# Fitting a nanobody to a response regulator

Our target is a DNA-binding response regulator from Desulfovibrio vulgaris. The site lies near the start of its chain and takes in helices, strands and the loops between them.

Here is the target: MNILIVEDDATIAATTAQALVDAGNEAMVASTLDEAREKAGSGAWDAIVLDLMLPDGDGADLLHELRERGDTVPVLVLSARQSVEDRVRHLESGSDDYLTKPFAISELLARLAALRRRSAGRPMSLTHSGLMLDLVHRKAYRDGCEMDLKGREFALLLLLMENAGTVVTRNMIVKRVWGYDFMPGSNIIDVQICQLREKTERNGAPRVIHTMRGVGYVFGLADAVA

And here is our starting nanobody: DVQLQASGGGSVQAGGSLRLSCVASQNISSGVVMGWYRQVPGSQRERVALIVLSYTDYAGSVEGRFTISRDNAKNSIYLQMNNLKPEDSAVYYCRASLGGAYWGQGTQVTVSS

This is the structural model for those sequences.
Amino acid sequence: MNILIVEDDATIAATTAQALVDAGNEAMVASTLDEAREKAGSGAWDAIVLDLMLPDGDGADLLHELRERGDTVPVLVLSARQSVEDRVRHLESGSDDYLTKPFAISELLARLAALRRRSAGRPMSLTHSGLMLDLVHRKAYRDGCEMDLKGREFALLLLLMENAGTVVTRNMIVKRVWGYDFMPGSNIIDVQICQLREKTERNGAPRVIHTMRGVGYVFGLADAVA
Amino acid sequence: DVQLQASGGGSVQAGGSLRLSCVASQNISSGVVMGWYRQVPGSQRERVALIVLSYTDYAGSVEGRFTISRDNAKNSIYLQMNNLKPEDSAVYYCRASLGGAYWGQGTQVTVSS
């Protein structure tokens, strides 16, 4: 597996990385939340080991950002908290599993192996209405031709395609794509939809993103949404 | 693709020293796990030394004699090998964990008694 370790304690990070490499994996360390954002966005990871307590912020913000953009990479959260409330919060944040500190390396490896087995059934691509999303490499194609999508454009298209034929509300888009629990006073959704339409309709391709005025958007060919 | 080029091998008598170098073709962050491995013909490669951030670790057979170090400005790691023994004779490889395993070309170390 190719694993990103987000941990600011150099000893924990290095010994975890060593153990993963000794077990036949590849590992890379990010010591801050900002470094983790950069590396998580630029690499293809089979799993992320994520410490919530980082020097420049809360590691849960990374997890929320990943899930709101449609990234399904398995995440194992490292936590100092052991309460039932903490377990519920981790599961509600979209983490796949958690591990309390201090932890045994053997337990970490066992939980990562379990995550790998569960993720093996997850789709590697999504295809609908002539569009294909490569979820591993975060690339998008229309009729076999690559579309150059920015990170939020990809996340928005993924959200729409996952809900093909069903209305995706403006509140869902704001929460899933921007991570906001409130509706912003600007037209950020409309701008993003416009940019996405421009790219998906290039070369005269049929419209696949339809506006449901005052409610949201629906993905599909015109006959499928009528 | 990252290219790793290892050098500095050679022949030396027991008790001597050698310094191996591994130069990467591009900047590699200190969060990348790097190391030195060695292989005797007919055996599996074994890890001799590992470096990630400021943390280092060594195989028990070389601890106290070998030192791994990193020079980020030169995109390089080094292995200082002191008090060499005949059992240290092997082909030495550098390795980087960069979304997959990247290996340098081997450099031969031969220690005569």

Every structure and binding effect here is computed rather than measured, and could be mistaken. Numbering runs sequentially along each chain, with no antibody scheme. Each mutant is made from the best design so far, which I'll call the parent.

## The base of CDR3, and CDR2

We begin with isoleucine in place of the binder's Arg95, in CDR3: predicted binding goes down. A long, positive side chain becomes a branched hydrocarbon. Neither design can be placed reliably on the target, so no contacts explain the loss.

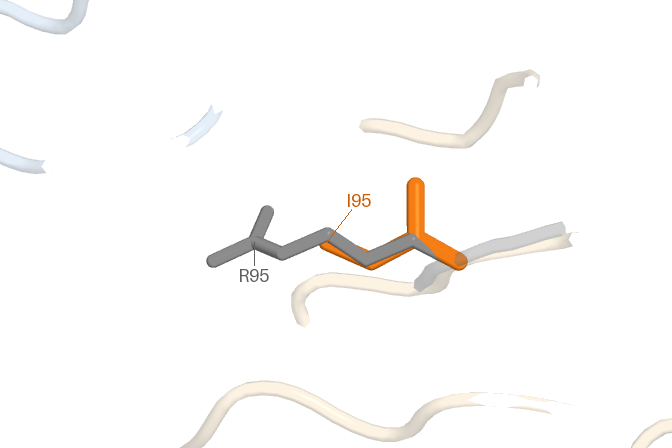
Isoleucine in place of Arg95, with no target residue near enough to draw; close-ups show old side chains in gray, new ones in orange and target residues in blue. These views use one predicted model apiece and draw its polar contacts as dashes; the text goes by what most predictions agree on, which may be fewer bonds.

Against the parent, leucine in place of Val52 together with glutamate in place of Arg95 likely loses on binding. One replacement enlarges a CDR2 side chain and the other reverses a charge. With the pose still uncertain, we can't divide the blame.

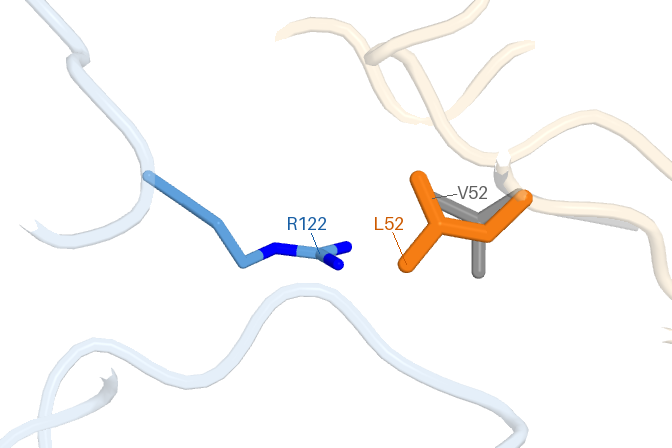
Leucine in place of Val52, with the target's Arg122.

Give CDR2 glutamate in place of Asp57, and the nanobody is predicted to bind less readily. The charge is the same and the side chain one carbon longer, but again we have no dependable contacts to read. The starting design remains the parent.

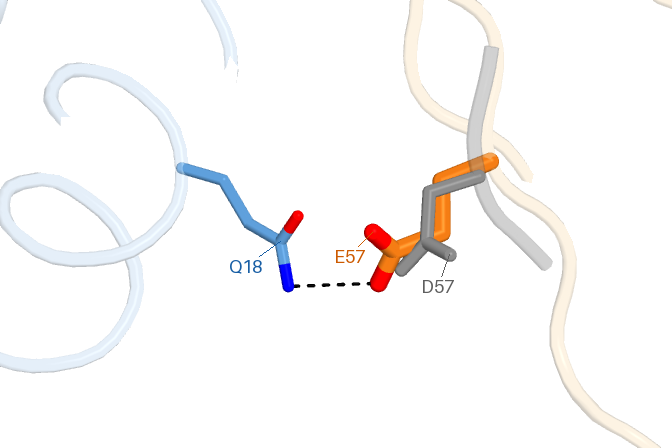
Glutamate in place of Asp57, with the target's Gln18.

## The CDR3 turn, and position 57

With glutamine in place of Gly99, the binder is expected to bind far more tightly. Where the parent has no settled pose, this mutant rests Gln99 against the target's Gly43 and Trp45 and hydrogen-bonds to the backbone of Ala44. Glycine has no side chain to offer that loop, so glutamine plausibly supplies an anchor. This becomes our parent.

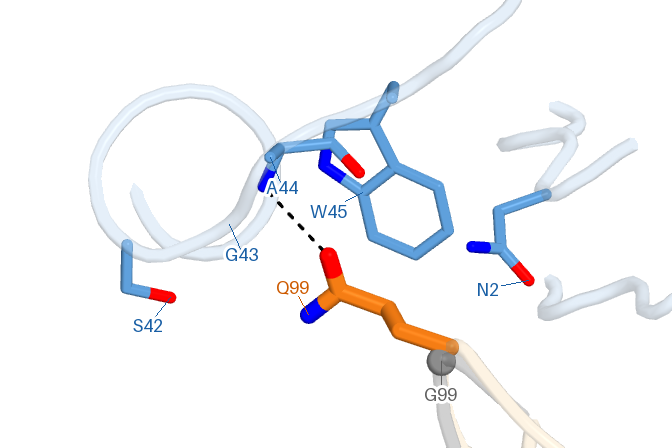
Glutamine in place of Gly99, with the target's Asn2, Gly43, Ala44 and Trp45.

Next door, arginine in place of Gly100 is a large predicted step back from the parent. The backbone of Gly100 hydrogen-bonds to the target's Asn2, and with arginine the pose becomes uncertain. My inference is that the turn needs glycine's small size or its unusual backbone freedom.

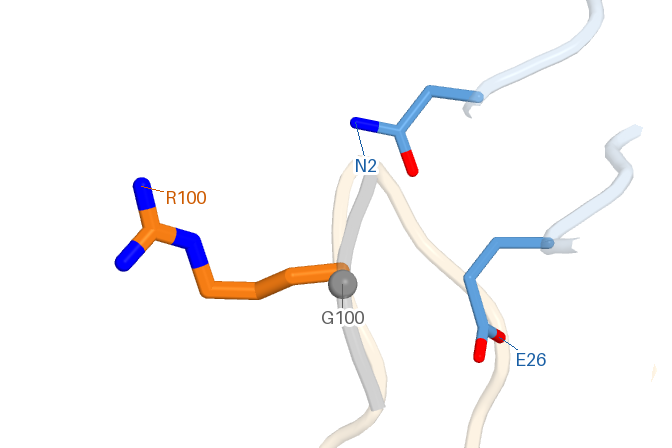
Arginine in place of Gly100, with the target's Asn2 and Glu26.

What glutamate in place of Asp57 does on this newer parent, basically, is sharply reduce predicted binding. Aspartate both touches and hydrogen-bonds to the target's Gln18. Glutamate still touches it, but the bond is gone and the binder shifts. The extra length seems a poor fit against this helix.

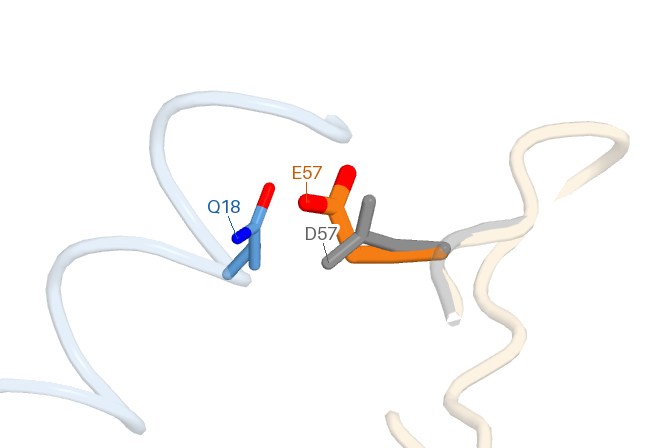
Glutamate in place of Asp57, shown with Gln18 of the target.

Back in CDR3, take histidine in place of Ala101: predicted binding goes down steeply. Alanine only grazes the target's Glu26, yet with histidine the binder can no longer be placed with confidence. Perhaps there is no room for a ring.

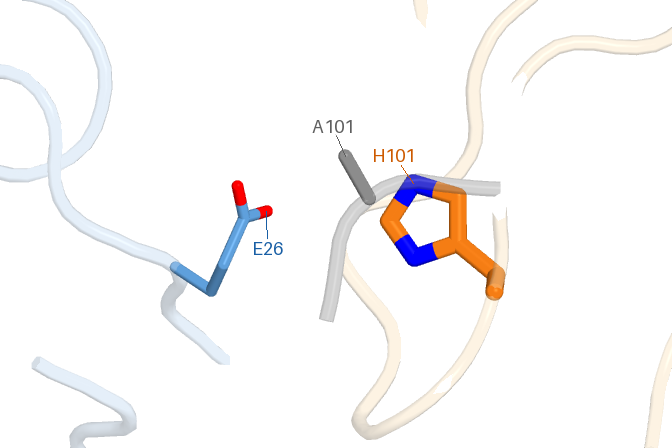
Histidine in place of Ala101, with the target's Glu26.

Against the same parent, asparagine in place of Ala101 likely loses by a wide margin. It is smaller than histidine and could in principle donate a hydrogen bond to the target's Glu26, but here too alanine's light contact gives way to an unreliable pose.

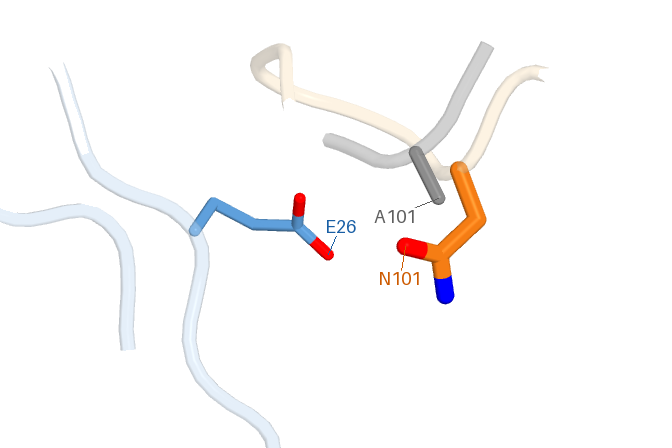
Asparagine in place of Ala101, with the target's Glu26.

Put lysine in place of Ala101, and the modelled nanobody binds much less readily. A positive charge near the target's Glu26 might have made a salt bridge, yet no trustworthy pose emerges. Three different chemistries fare alike, which suggests that alanine's smallness is what matters, possibly for the shape of the loop.

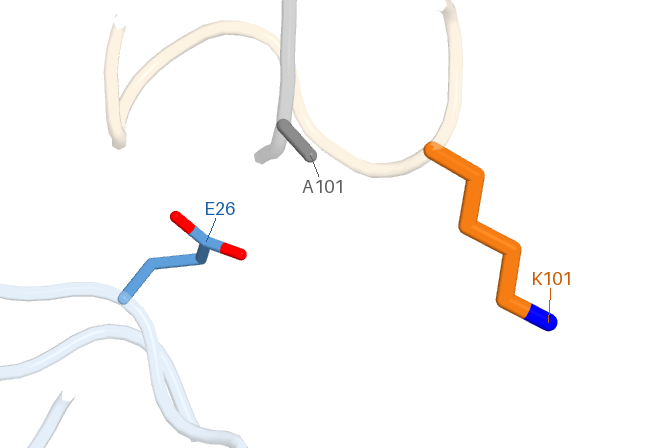
Lysine in place of Ala101, with the target's Glu26.

## CDR1 and CDR2 along the helices

With threonine in place of Leu53, the binder is expected to bind far less tightly. Leucine sits against the target's Ala10, whereas threonine only brushes Ala10 and Val29. Elsewhere, the binder's Arg47 and Val52 gain packing while its Val32 and Tyr55 lose some. A shorter, more polar side chain apparently cannot fill leucine's place on this nonpolar patch.

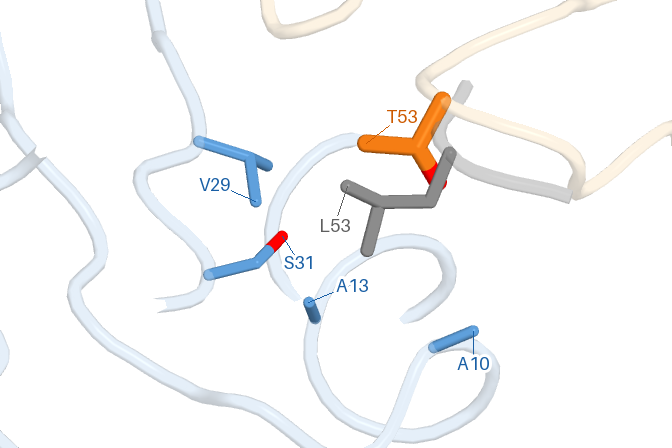
Threonine in place of Leu53, with the target's Ala10, Ala13, Val29 and Ser31.

Over in CDR1, aspartate in place of Ser29 is a predicted improvement on the parent. Serine hardly reaches the target's Glu35 and Lys39; aspartate makes a salt bridge with that lysine, which probably explains the gain. The binder's Leu53 also picks up the target's Val29, although its Asp57 now lies near a like charge, the target's Asp22. We carry Asp29 forward alongside Gln99.

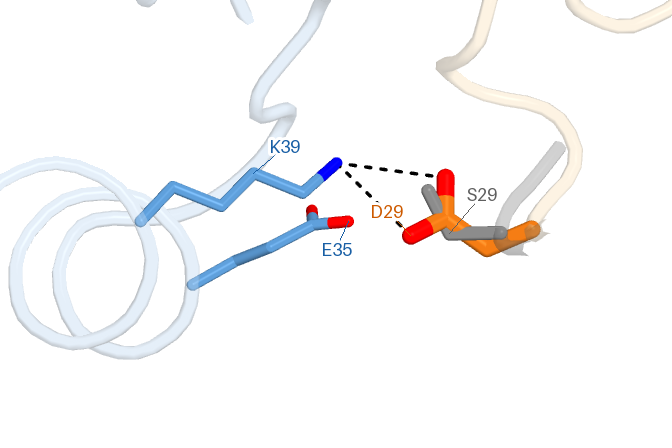
Aspartate in place of Ser29, with the target's Glu35 and Lys39.

What serine in place of Leu53 and isoleucine in place of Leu98 do together is greatly reduce predicted binding. Ile98 meets the target's Met28 more fully than leucine does, but Ser53 lets go of the target's Ala10 and Val29, and the binder's Val32 and Val33 lose packing too. Given the threonine result I suspect the serine, though this pair cannot prove it.

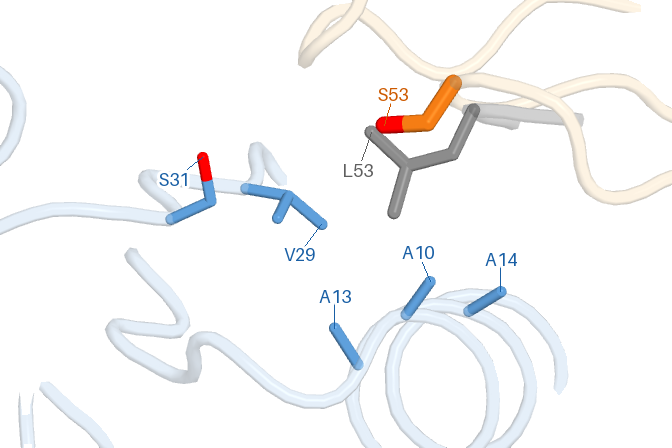
Serine in place of Leu53, with the target's Ala10, Ala13, Ala14 and Val29.

Now proline in place of Leu50, with alanine in place of Tyr55: computed binding goes down. Proline keeps leucine's contact with the target's Gln18. Tyrosine covers the target's Ala14, Thr15 and Gln18 and hydrogen-bonds to the last, while alanine merely skims Ala10 and Ala14. Lost coverage of the helix could explain this, but so could proline straining the backbone.

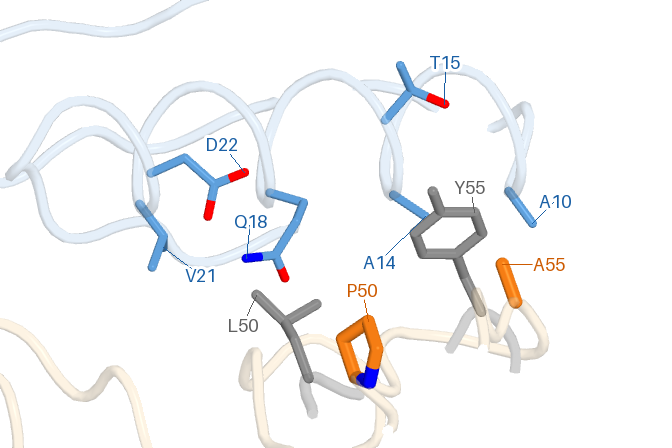
Alanine in place of Tyr55 and proline in place of Leu50, with target residues including Ala10, Ala14, Thr15 and Gln18.

## Charges in CDR3 and CDR2

Against the parent, glutamate in place of Gln99 likely loses heavily on binding. The contact with the target's Gly43 and the hydrogen bond to its Ala44 backbone survive, but the packing against Trp45 does not. The two side chains have nearly the same shape, so I infer that a negative charge is costly to tuck in here.

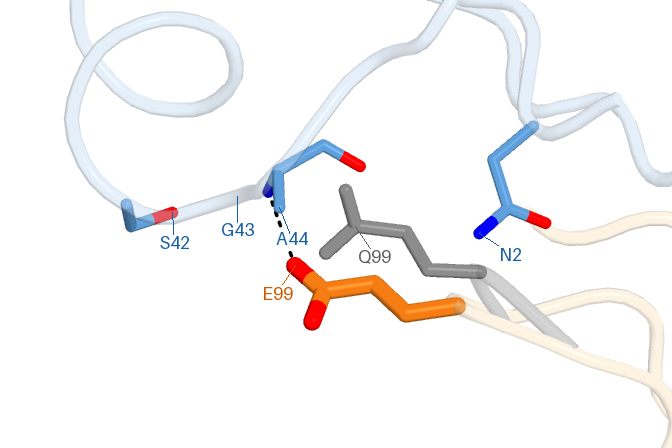
Glutamate in place of Gln99, with the target's Asn2, Ser42, Gly43 and Ala44.

Give the nanobody asparagine in place of Arg95, and it is predicted to bind much less readily. Arginine forms a salt bridge with the target's Glu26; asparagine, short and neutral, makes no lasting contact, and several CDR2 contacts fall away. A need for that long, positive side chain would also fit the earlier isoleucine and glutamate mutants.

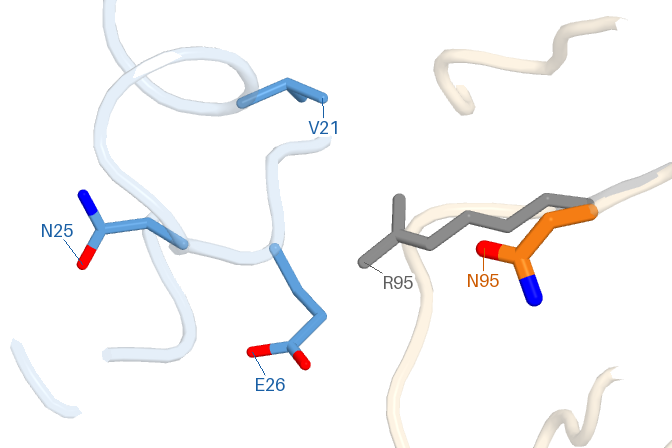
Asparagine in place of Arg95, with the target's Val21, Asn25 and Glu26.

With asparagine in place of Asp57 and leucine in place of Gln99, the binder is expected to bind more tightly. Asn57 stays against the target's Gln18 and removes the like charge near Asp22, without glutamate's extra length. Leu99 gives up the hydrogen bond to the target's Ala44, keeps Gly43 and Trp45, and adds Asn2. The gain may come from less repulsion, better packing or both. This mutant becomes the parent.

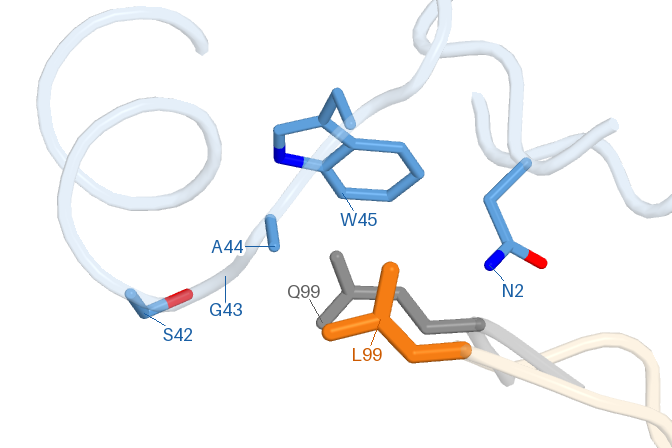
Leucine in place of Gln99, with the target's Asn2, Gly43, Ala44 and Trp45.

## The tip of CDR2

Valine in place of Leu53 is a predicted regression from that parent. Leucine here leans on the target's Ala10, and valine meets its Val29 instead. Both are hydrophobic, so leucine's reach appears to count, as the threonine and serine mutants also suggest.

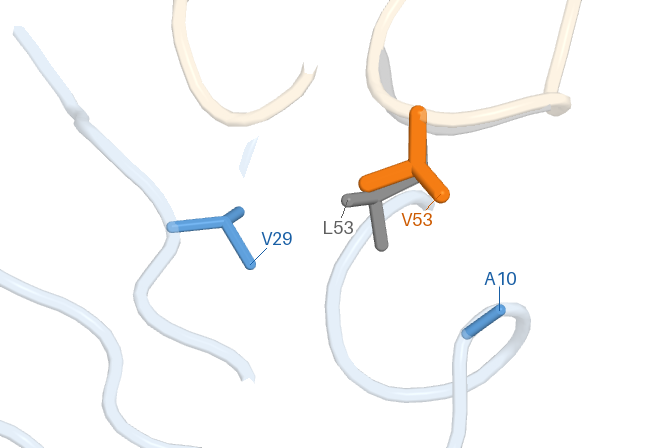
Valine in place of Leu53, with the target's Ala10 and Val29.

What lysine in place of Tyr55 does, basically, is leave predicted binding about where it was. Lysine gives up tyrosine's packing against the target's Thr15 and Gln18, but keeps Ala14, adds Ala10 and hydrogen-bonds to Gln18 through its backbone. Its long hydrocarbon stem may stand in for the ring. The parent keeps its tyrosine.

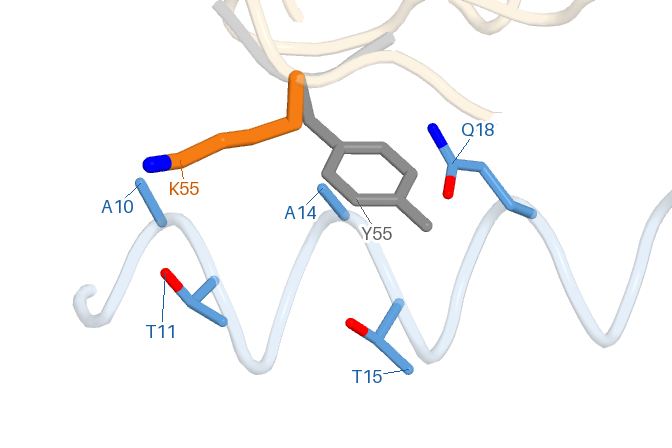
Lysine in place of Tyr55, with the target's Ala10, Ala14, Thr15 and Gln18.

## The whole interface

The best design overall has aspartate in place of Ser29, asparagine in place of Asp57 and leucine in place of Gly99. It is predicted to bind far better than the start, with a confidently modelled interface.

Here is its sequence: DVQLQASGGGSVQAGGSLRLSCVASQNIDSGVVMGWYRQVPGSQRERVALIVLSYTNYAGSVEGRFTISRDNAKNSIYLQMNNLKPEDSAVYYCRASLLGAYWGQGTQVTVSS

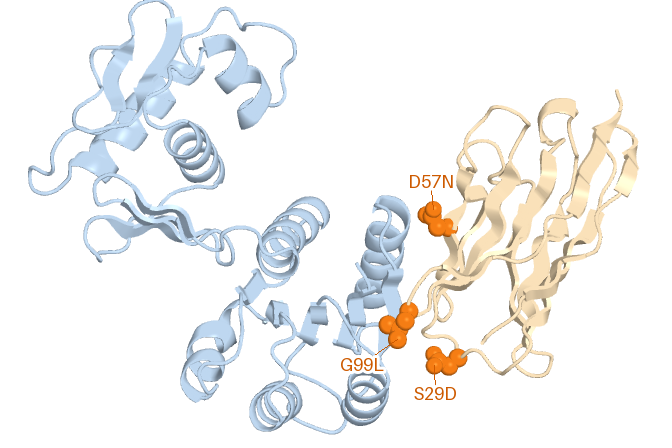
The final complex, with the target pale blue, the binder pale orange and side chains that differ from the start as orange spheres.

So what does this target want? In CDR3, the predictions favor an uncharged side chain at 99, such as leucine or glutamine, against the target's Gly43 and Trp45, followed by small residues, Gly100 and Ala101. They favor two salt bridges, from the binder's Arg95 to the target's Glu26 and from the binder's Asp29 to the target's Lys39.

In CDR2, they favor leucine at 53 to reach the target's Ala10, and a large side chain at 55, tyrosine or lysine, over its Ala14. At 57 they favor a short polar residue beside the target's Gln18, with asparagine supported only as half of a pair.

Other modelled contacts go untested. The binder's Gly31 pairs backbone to backbone with the target's Val29, Val32 and Val33 cover the target's Met28 and Val21, Arg47 bridges to the target's Asp22, and Ser97 hydrogen-bonds to the target's Glu26 and Ala27.

And the predictions argue against shortening the binder's Leu53, lengthening 57 to glutamate, giving up Arg95, putting a negative charge at 99, or adding bulk at 100 or 101.